The surface this nanobody covers has two neighboring parts: a helical face that mixes acidic and aromatic side chains, and a strand near the N-terminus. Both belong to a plasmid stabilization protein from Hyphomicrobiales.

Target sequence: MVHRIAFHARAEAEIDELYELLRDKAGPAIAGTYVGGIYDLIDGLRMFPERGSLRQGKVPDLRIIGYRRRVSIAFVVQKDVVHILGVFYGGRDAQSLLEDRV

Starting nanobody: EVQLVESGGGVVQPGRSLRLSCAASGFTISDSSMHWVRQAPGKGLEWIGNIKKSGYTRYNPSLKSLVTISRDDSTNTLYLQMNSLRAEDTAIYYCAKSDSSVFSRGDVEGLDYWGKGTLVTVSS

Backbone model:
């Protein structure tokens, strides 16, 4: 079954903020390649949405998948849609930030 | 009111380049994700790519080497540069904007405002 991807506006903003951080630190080419990899990983969830680790907490059925050991991508799967709830850089605890996004 | 007006279409020979413009009014284009989409005769809509507020651009992988999206914030205008045009690039080209503040990404489903389109015909 092929799923659709939907981004919460805050998850989109977090990707934009990461791009800007990496662009300022390492230039647009490196930032573009890095952020492109995040979108590629997310796009892979269309076919394999059960990836990542289920997490206990206040957000039911929350899954986390990592990118390059520095980015955590938080999502839930509801019917045929993968909802991207957050994208966190640097090991931030995602759970408390996600309650308002479901 | 949001309005999007495409221009720059016409008949071009294969192998040539063409730049399309999209004049935006009723909003500031640098505050939105702006998109290009095309529809070839008898075909469905095909997403070309977008440019975000940050300047990050993302492209349909099948078109990535052929197209470049840019914008001029001082004229509130979006551009699509197309190179090495082929007959299969014949299509109506649309610019579009999402109004969604919750969920949207990477395809035509989340695009709320569309221009009328400009026709590009690649023909010898």
């Amino acid at each position: 079954m092929v799923h659709r991807i939907a981004f919460h506006a805050r998850a989109e903003a977090e990707i934009d903020e990461l791009y800007e951080l990496l662009r300022d630190k390492a230039g647009p080419a490196i930032a573009g390649t890095y952020v492109g990899g995040i979108y590629d990983l997310i796009d892979g969830l269309r076919m394999f949405p059960e990836r990542g680790s289920l997490r206990q907490g206040k957000v039911p059925d929350l899954r986390i998948i990592g990118y390059r050991r520095r980015v955590s991508i938080a999502f839930v799967v509801q019917k045929d849609v993968v909802h991207i709830l957050g994208v966190f850089y640097g090991g931030r605890d995602a759970q408390s930030l996600l309650e308002d996004r479901v | 009111e949001v309005q999007l007006v495409e221009s720059g279409g016409g008949v071009v020979q294969p192998g040539r380049s063409l730049r399309l413009s999209c004049a935006a009014s009723g909003f500031t284009i640098s505050d939105s994700s702006m998109h290009w989409v095309r529809q070839a005769p008898g075909k469905g809509l095909e997403w070309i790519g977008n440019i975000k507020k940050s300047g990050y651009t993302r492209y349909n992988p099948s078109l990535k080497s052929l197209v470049t999206i840019s914008r001029d914030d001082s004229t509130n205008t979006l551009y699509l540069q197309m190179n090495s045009l082929r007959a299969e690039d014949t299509a109506i080209y649309y610019c579009a904007k999402s109004d969604s503040s919750v969920f949207s990404r990477g395809d035509v489903e989340g695009l709320d405002y569309w221009g009328k389109g400009t026709l590009v015909t690649v023909s010898s």

Numbering is sequential along each chain and follows no antibody scheme. Nothing here is measured in a lab: every structure and every effect on binding is a computed prediction.

At the start, the binder's CDR2 lies across the helical face, with K52 forming salt bridges to target E12 and D16, and S54, Y56 and R58 gathered around target Y19 and Y39. CDR3 follows the strand, where binder S104 makes a backbone hydrogen bond with target F7. Each step mutates the incumbent, meaning the best design so far.

S101R with R105H has a favorable predicted effect on binding, and the variant becomes the incumbent. Both positions make only glancing contact: 101 adds target F7 to A9, while 105 moves from target I5 to D43 and R46. The pose shifts, giving binder R58 a salt bridge to target D40 at the cost of some CDR3 contacts with target F7, H8 and A9. The benefit may be indirect, and neither mutation can claim it alone.

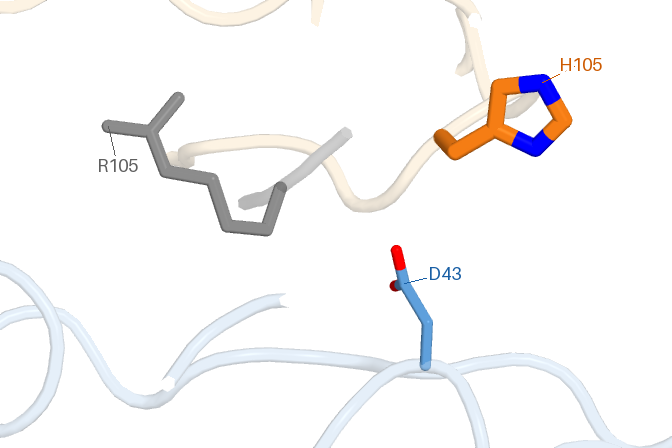
R105H near target D43, with the old binder laid onto the new pose; in the close-ups, old side chains are gray, new ones orange and target residues blue. Each close-up shows one of several predicted models, with close polar atoms joined by dashes; the text goes by what most predictions agree on, which may be fewer bonds.

S54W with S100V, set against the incumbent, leaves the incumbent a large predicted advantage. Binder S54 rests against target Y19 and E20 and has a backbone hydrogen bond to R23, whereas binder S100 only grazes target A9. The variant cannot be placed reliably, so its contacts are unknown. Tryptophan may be too bulky for the serine's site, though the valine could contribute.

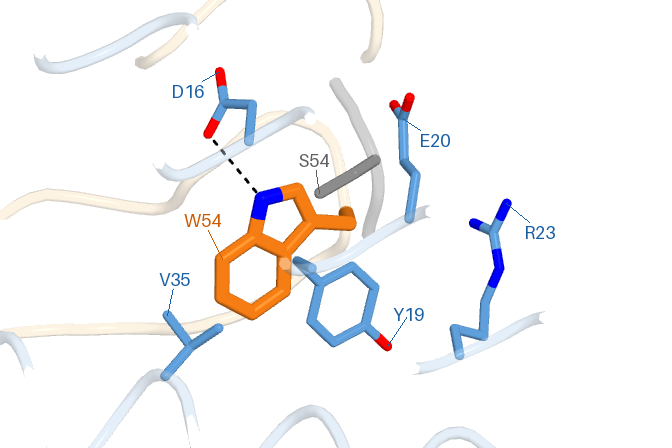
S54W with target D16, Y19, E20, R23 and V35.

K52N with Y56L is predicted to make a far worse binder. The incumbent's K52 pairs with target E12 and D16 and hydrogen-bonds to Y39, while its Y56 lies against target Y19, G32, V35 and Y39. No dependable pose emerges for the variant. Asparagine gives up the charge and leucine the broad ring and its hydroxyl, so either loss could loosen CDR2.

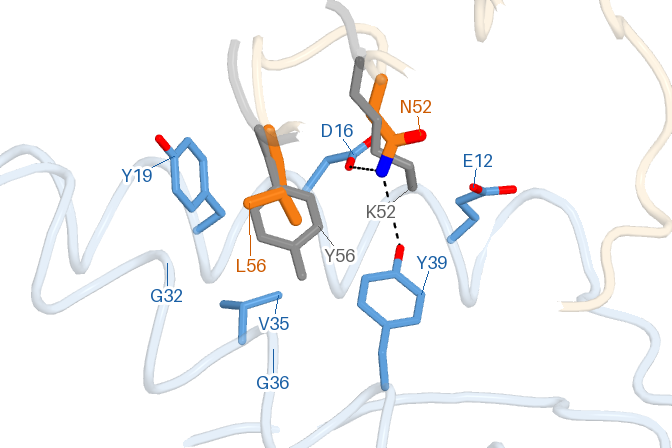
K52N and Y56L among target E12, D16, Y19, V35 and Y39.

S54K with R101L is computed to be strongly unfavorable against this target. Binder R101 only brushes target F7 and A9, making the more closely held S54 the likelier source of trouble. Lysine might seem suited to target E20, but its long chain may not fit beside Y19. With no trustworthy model of the new complex, that remains an inference.

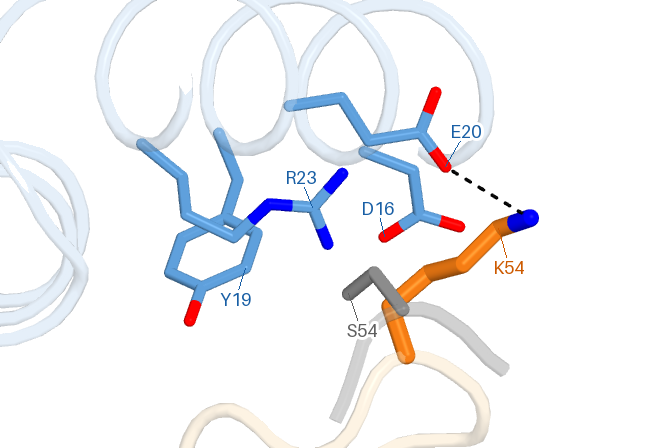
S54K beside target D16, Y19, E20 and R23.

The R58A and S100W variant looks, in prediction, like a much worse binder than the incumbent. Binder R58 leans on target Y39 and forms salt bridges with D40 and D43, a reach and charge that alanine lacks. Tryptophan meanwhile adds bulk where binder S100 scarcely meets target A9. The resulting pose is uncertain, and lost attraction cannot be separated from possible crowding.

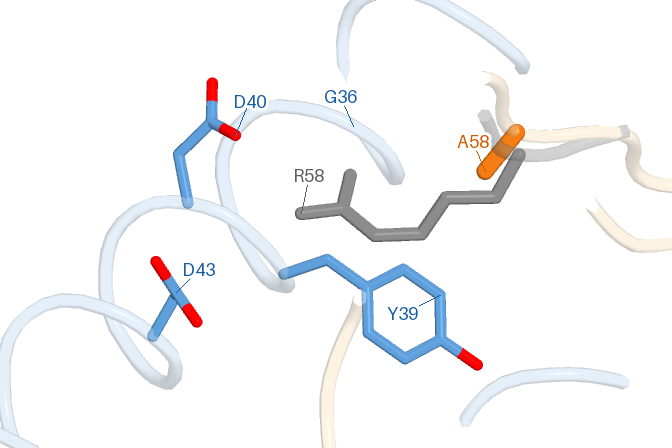
R58A with target G36, Y39, D40 and D43.

Y56R with S100G has a strongly unfavorable predicted effect on binding. The modelling finds no convincing placement for this variant. Binder Y56 covers a largely nonpolar patch formed by target Y19, G32, V35 and Y39, which a flexible, charged arginine probably suits poorly. Glycine at binder position 100 has little contact to lose but could make CDR3 more mobile.

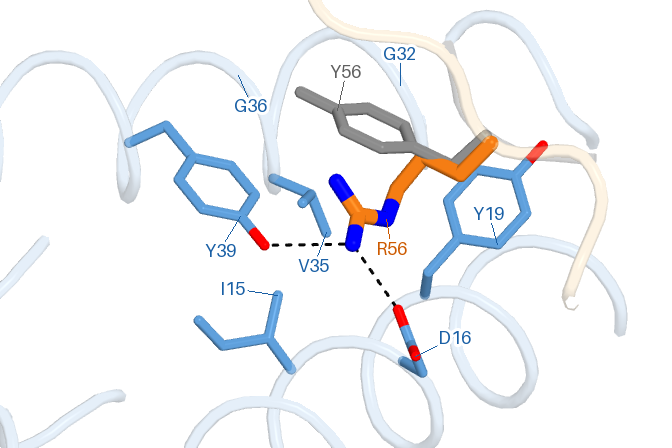
Y56R with target Y19, G32, V35, G36 and Y39.

V102G with G106D takes the predicted advantage over the incumbent, and both mutations are carried forward. Binder 102 trades packing against target E12 for a backbone-to-backbone hydrogen bond with A9, and binder 106, previously without a steady partner, now brushes target F7. In the shifted pose, binder S33 hydrogen-bonds to target E12 and binder F103 regains target F7 and H8. These gains apparently outweigh the losses, which include binder K52's bonds to target D16 and Y39, though each mutation's share is unknown.

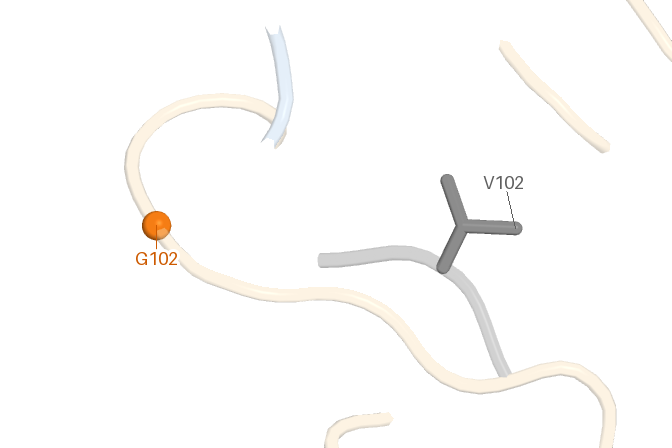
V102G, with the old binder laid onto the new pose and no target residue close enough to draw.

R101S is predicted to make a better binder, so the starting serine returns in the new incumbent. Neither side chain holds a steady contact with the target, and the contacts do not explain the gain. The arginine arrived as half of a favorable pair, a reminder that such mutations are worth retesting singly.

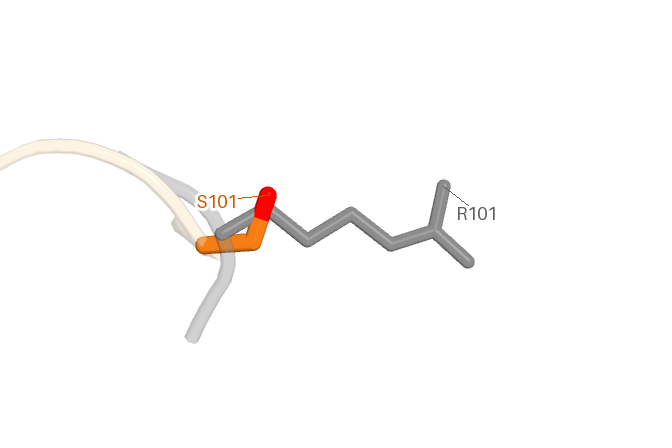
R101S, with no target residue close enough to draw.

S54T with S104L is modelled as strongly unfavorable against the target. Binder S54 by now hydrogen-bonds to target D16 and also contacts Y19, E20 and R23, but threonine keeps only Y19. Nearby, binder Y56 loses its packing against target Y19 and V35. Leucine at 104 preserves the backbone bond to target F7 but replaces a hydrogen bond to E12 with simple packing. Both mutations thus cost a target carboxylate a polar partner, which may account for the drop.

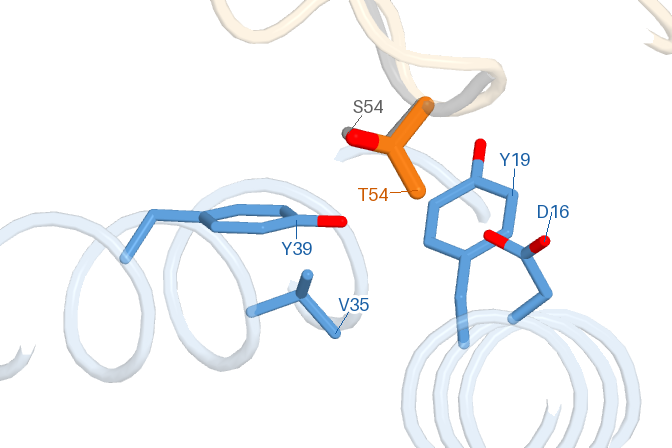
S54T with target D16, Y19, V35 and Y39, the old binder laid onto the new pose.

The Y56F and F103S variant looks like a far worse binder than the incumbent in the predictions. Phenylalanine at 56 keeps the ring's packing but, lacking a hydroxyl, loses a hydrogen bond to the backbone of target G36. Binder F103 nestles against target A6, F7, H8, H83 and L85, while serine merely skims A6, F7 and H8. The two losses come together, so this step cannot say which matters.

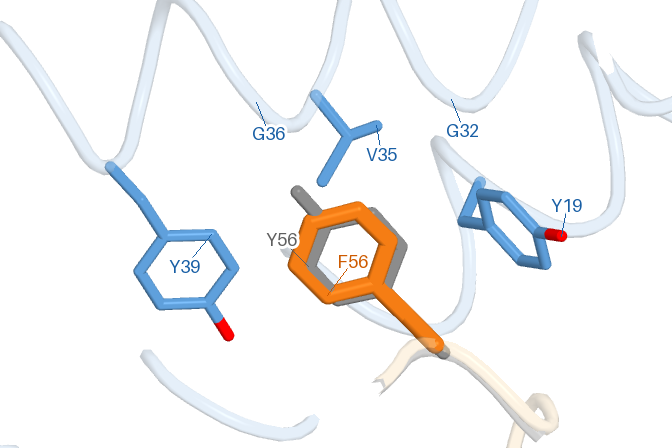
Y56F with target Y19, G32, V35, G36 and Y39.

R58K with F103T holds the predicted advantage over the incumbent and replaces it. Lysine at 58 keeps the salt bridge to target D43 and moves its packing from Y39 to D43, although it approaches the like charge of target R46. Threonine at 103 only grazes target A6 and F7. The pose shifts, bringing binder K52 against target Y39 and letting binder K53 take over from S54 at target D16 and E20. A large ring at 103 is evidently dispensable in this pose, which casts some suspicion on the lost tyrosine hydroxyl in the previous step.

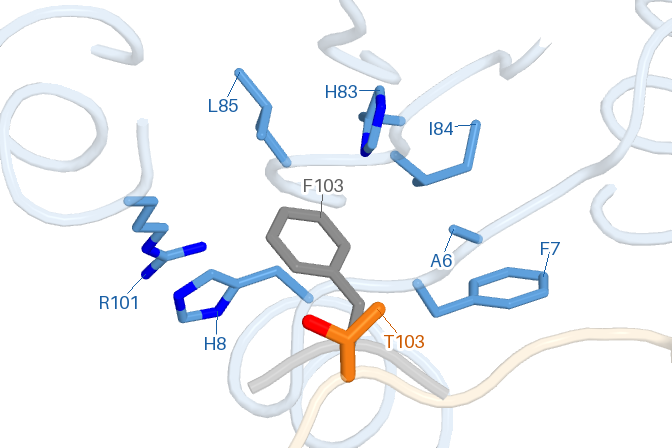
F103T with target A6, F7, H8, H83 and L85.

S101G with H105F has a strongly unfavorable computed effect on binding. Binder 101 stays at the margin of target A9, while the new phenylalanine leaves histidine's place on target A6 for I5, F7, Y39 and D43. Binder T103 picks up hydrogen bonds to target F7 and E12, but binder S104 loses both, and binder S33 also releases target E12. The ring may pull the loop out of its preferred alignment, or the glycine may loosen it. Broader packing alone does not ensure a better design.

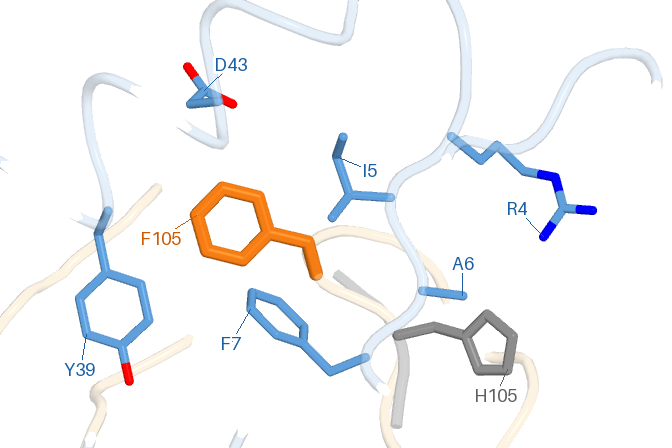
H105F with target I5, A6, F7, Y39 and D43.

K53R, compared with the incumbent, leaves the incumbent far ahead in predicted binding. Lysine lies along target D16 and E20 and forms its salt bridge with E20, whereas arginine engages only D16. Binder S33 also loses target E12, and binder S54 loses target V35. Since the charge is unchanged, the likely issue is where the larger guanidinium group places it.

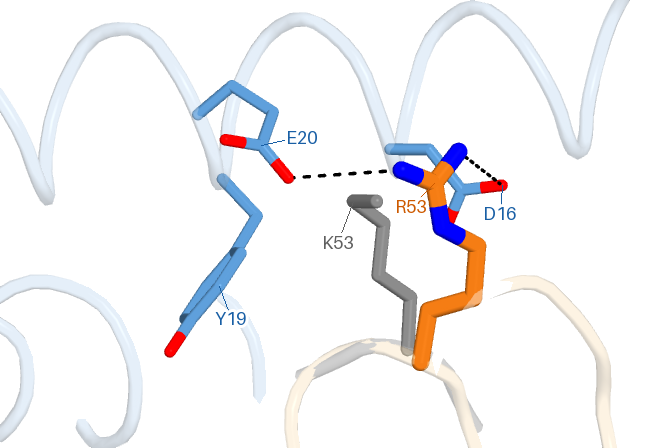
K53R with target D16, Y19 and E20.

K52M is expected to make a much worse binder. Methionine still lies against target Y39 and adds packing with D16, but it cannot form lysine's salt bridge to E12. The pose shifts, separating binder S33 from target E12 and removing binder K53's packing against target D16 and E20. Because the side chains are similar in size, this single mutation points to the positive charge as the important feature.

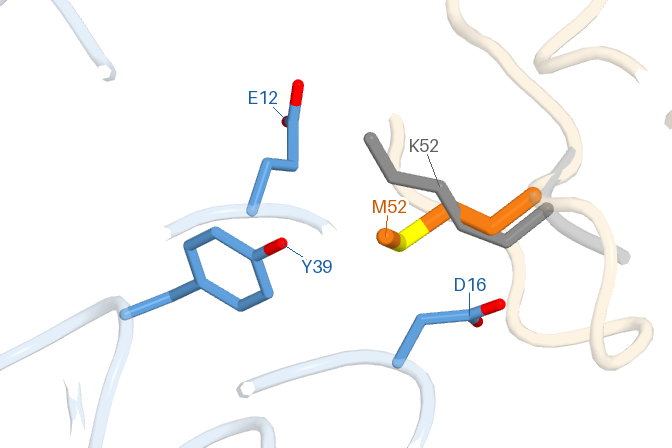
K52M with target E12, D16 and Y39, the old binder laid onto the new pose.

G102E has essentially no predicted effect against the target, and the incumbent keeps its glycine. In the current pose that glycine lightly touches target F7 and A9, and glutamate just reaches A9. The position seems peripheral enough to accept a larger, charged side chain.

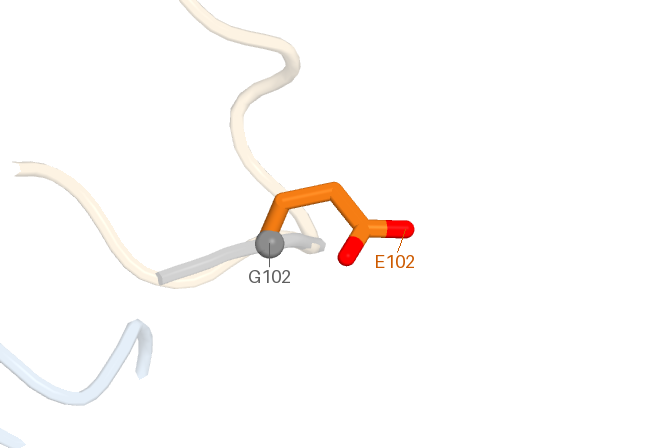
G102E, with no target residue close enough to draw.

The Y56N and D107K variant looks, as modelled, like a far worse binder than the incumbent. Binder Y56 now sits against target G36 and Y39 and hydrogen-bonds to D40, while binder D107 forms a salt bridge with target R4. The variant has no reliable pose. Asparagine is probably too short to do the tyrosine's work, and lysine would turn attraction to target R4 into repulsion, so either could be responsible.

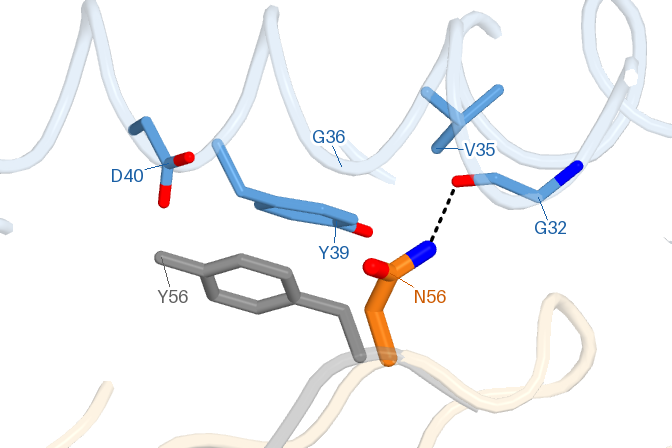
Y56N with target G32, V35, G36, Y39 and D40.

D106E with E109F has an unfavorable predicted effect on binding. Glutamate at 106 retains the backbone bond to target I5, adds packing against F7 and reaches R46 for a salt bridge, but it also comes close to the negative charge of target D43. That repulsion, along with the lost bond between binder S33 and target E12, may outweigh the gains. Binder 109 hardly meets target R4 in either form, though an effect there cannot be excluded.

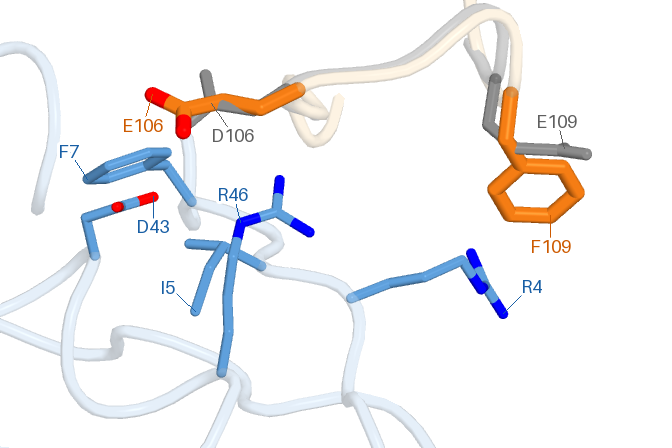
D106E and E109F with target R4, I5, F7, D43 and R46.

The best design overall is the incumbent established by R58K with F103T. It differs from the start by R58K, V102G, F103T, R105H and G106D, has a confidently modelled interface, and is predicted to bind far better.

Final nanobody: EVQLVESGGGVVQPGRSLRLSCAASGFTISDSSMHWVRQAPGKGLEWIGNIKKSGYTKYNPSLKSLVTISRDDSTNTLYLQMNSLRAEDTAIYYCAKSDSSGTSHDDVEGLDYWGKGTLVTVSS

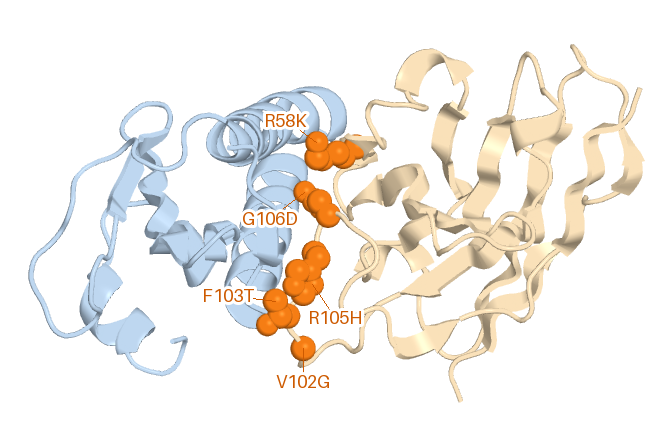
The whole final complex, with the target pale blue, the binder pale orange and the side chains that differ from the start as orange spheres.

On the helical face, the predictions favor precisely placed positive charges in CDR2: binder K52 at target E12, binder K53 at target E20 and binder K58 at target D43. The first two have the clearest support, since methionine at 52 and even arginine at 53 are each very costly alone. Among these charges, the favored residues are a small serine at 54, beside target Y19, and a tyrosine at 56, offering its ring to target G36 and Y39 and its hydroxyl to D40. Every variant replacing either fares far worse, although each carries a second mutation. Hydroxyls at binder S33 and S104 complete the polar network around target E12, and several weaker variants disturb it.

Along the strand, the predictions favor a CDR3 that pairs by its backbone, binder S104 with target F7 and binder D106 with target I5, supported by binder H105 against target A6 and an acidic binder D107 facing target R4. Binder 101 does better as serine than arginine, 102 accepts glycine or glutamate, and 103 need not be aromatic. The predictions argue against removing the CDR2 charges or enlarging 53, and, on the less certain evidence of paired mutations, against replacing Y56, adding bulk at 54, 104 or 105, lengthening 106, or reversing the charge at 107.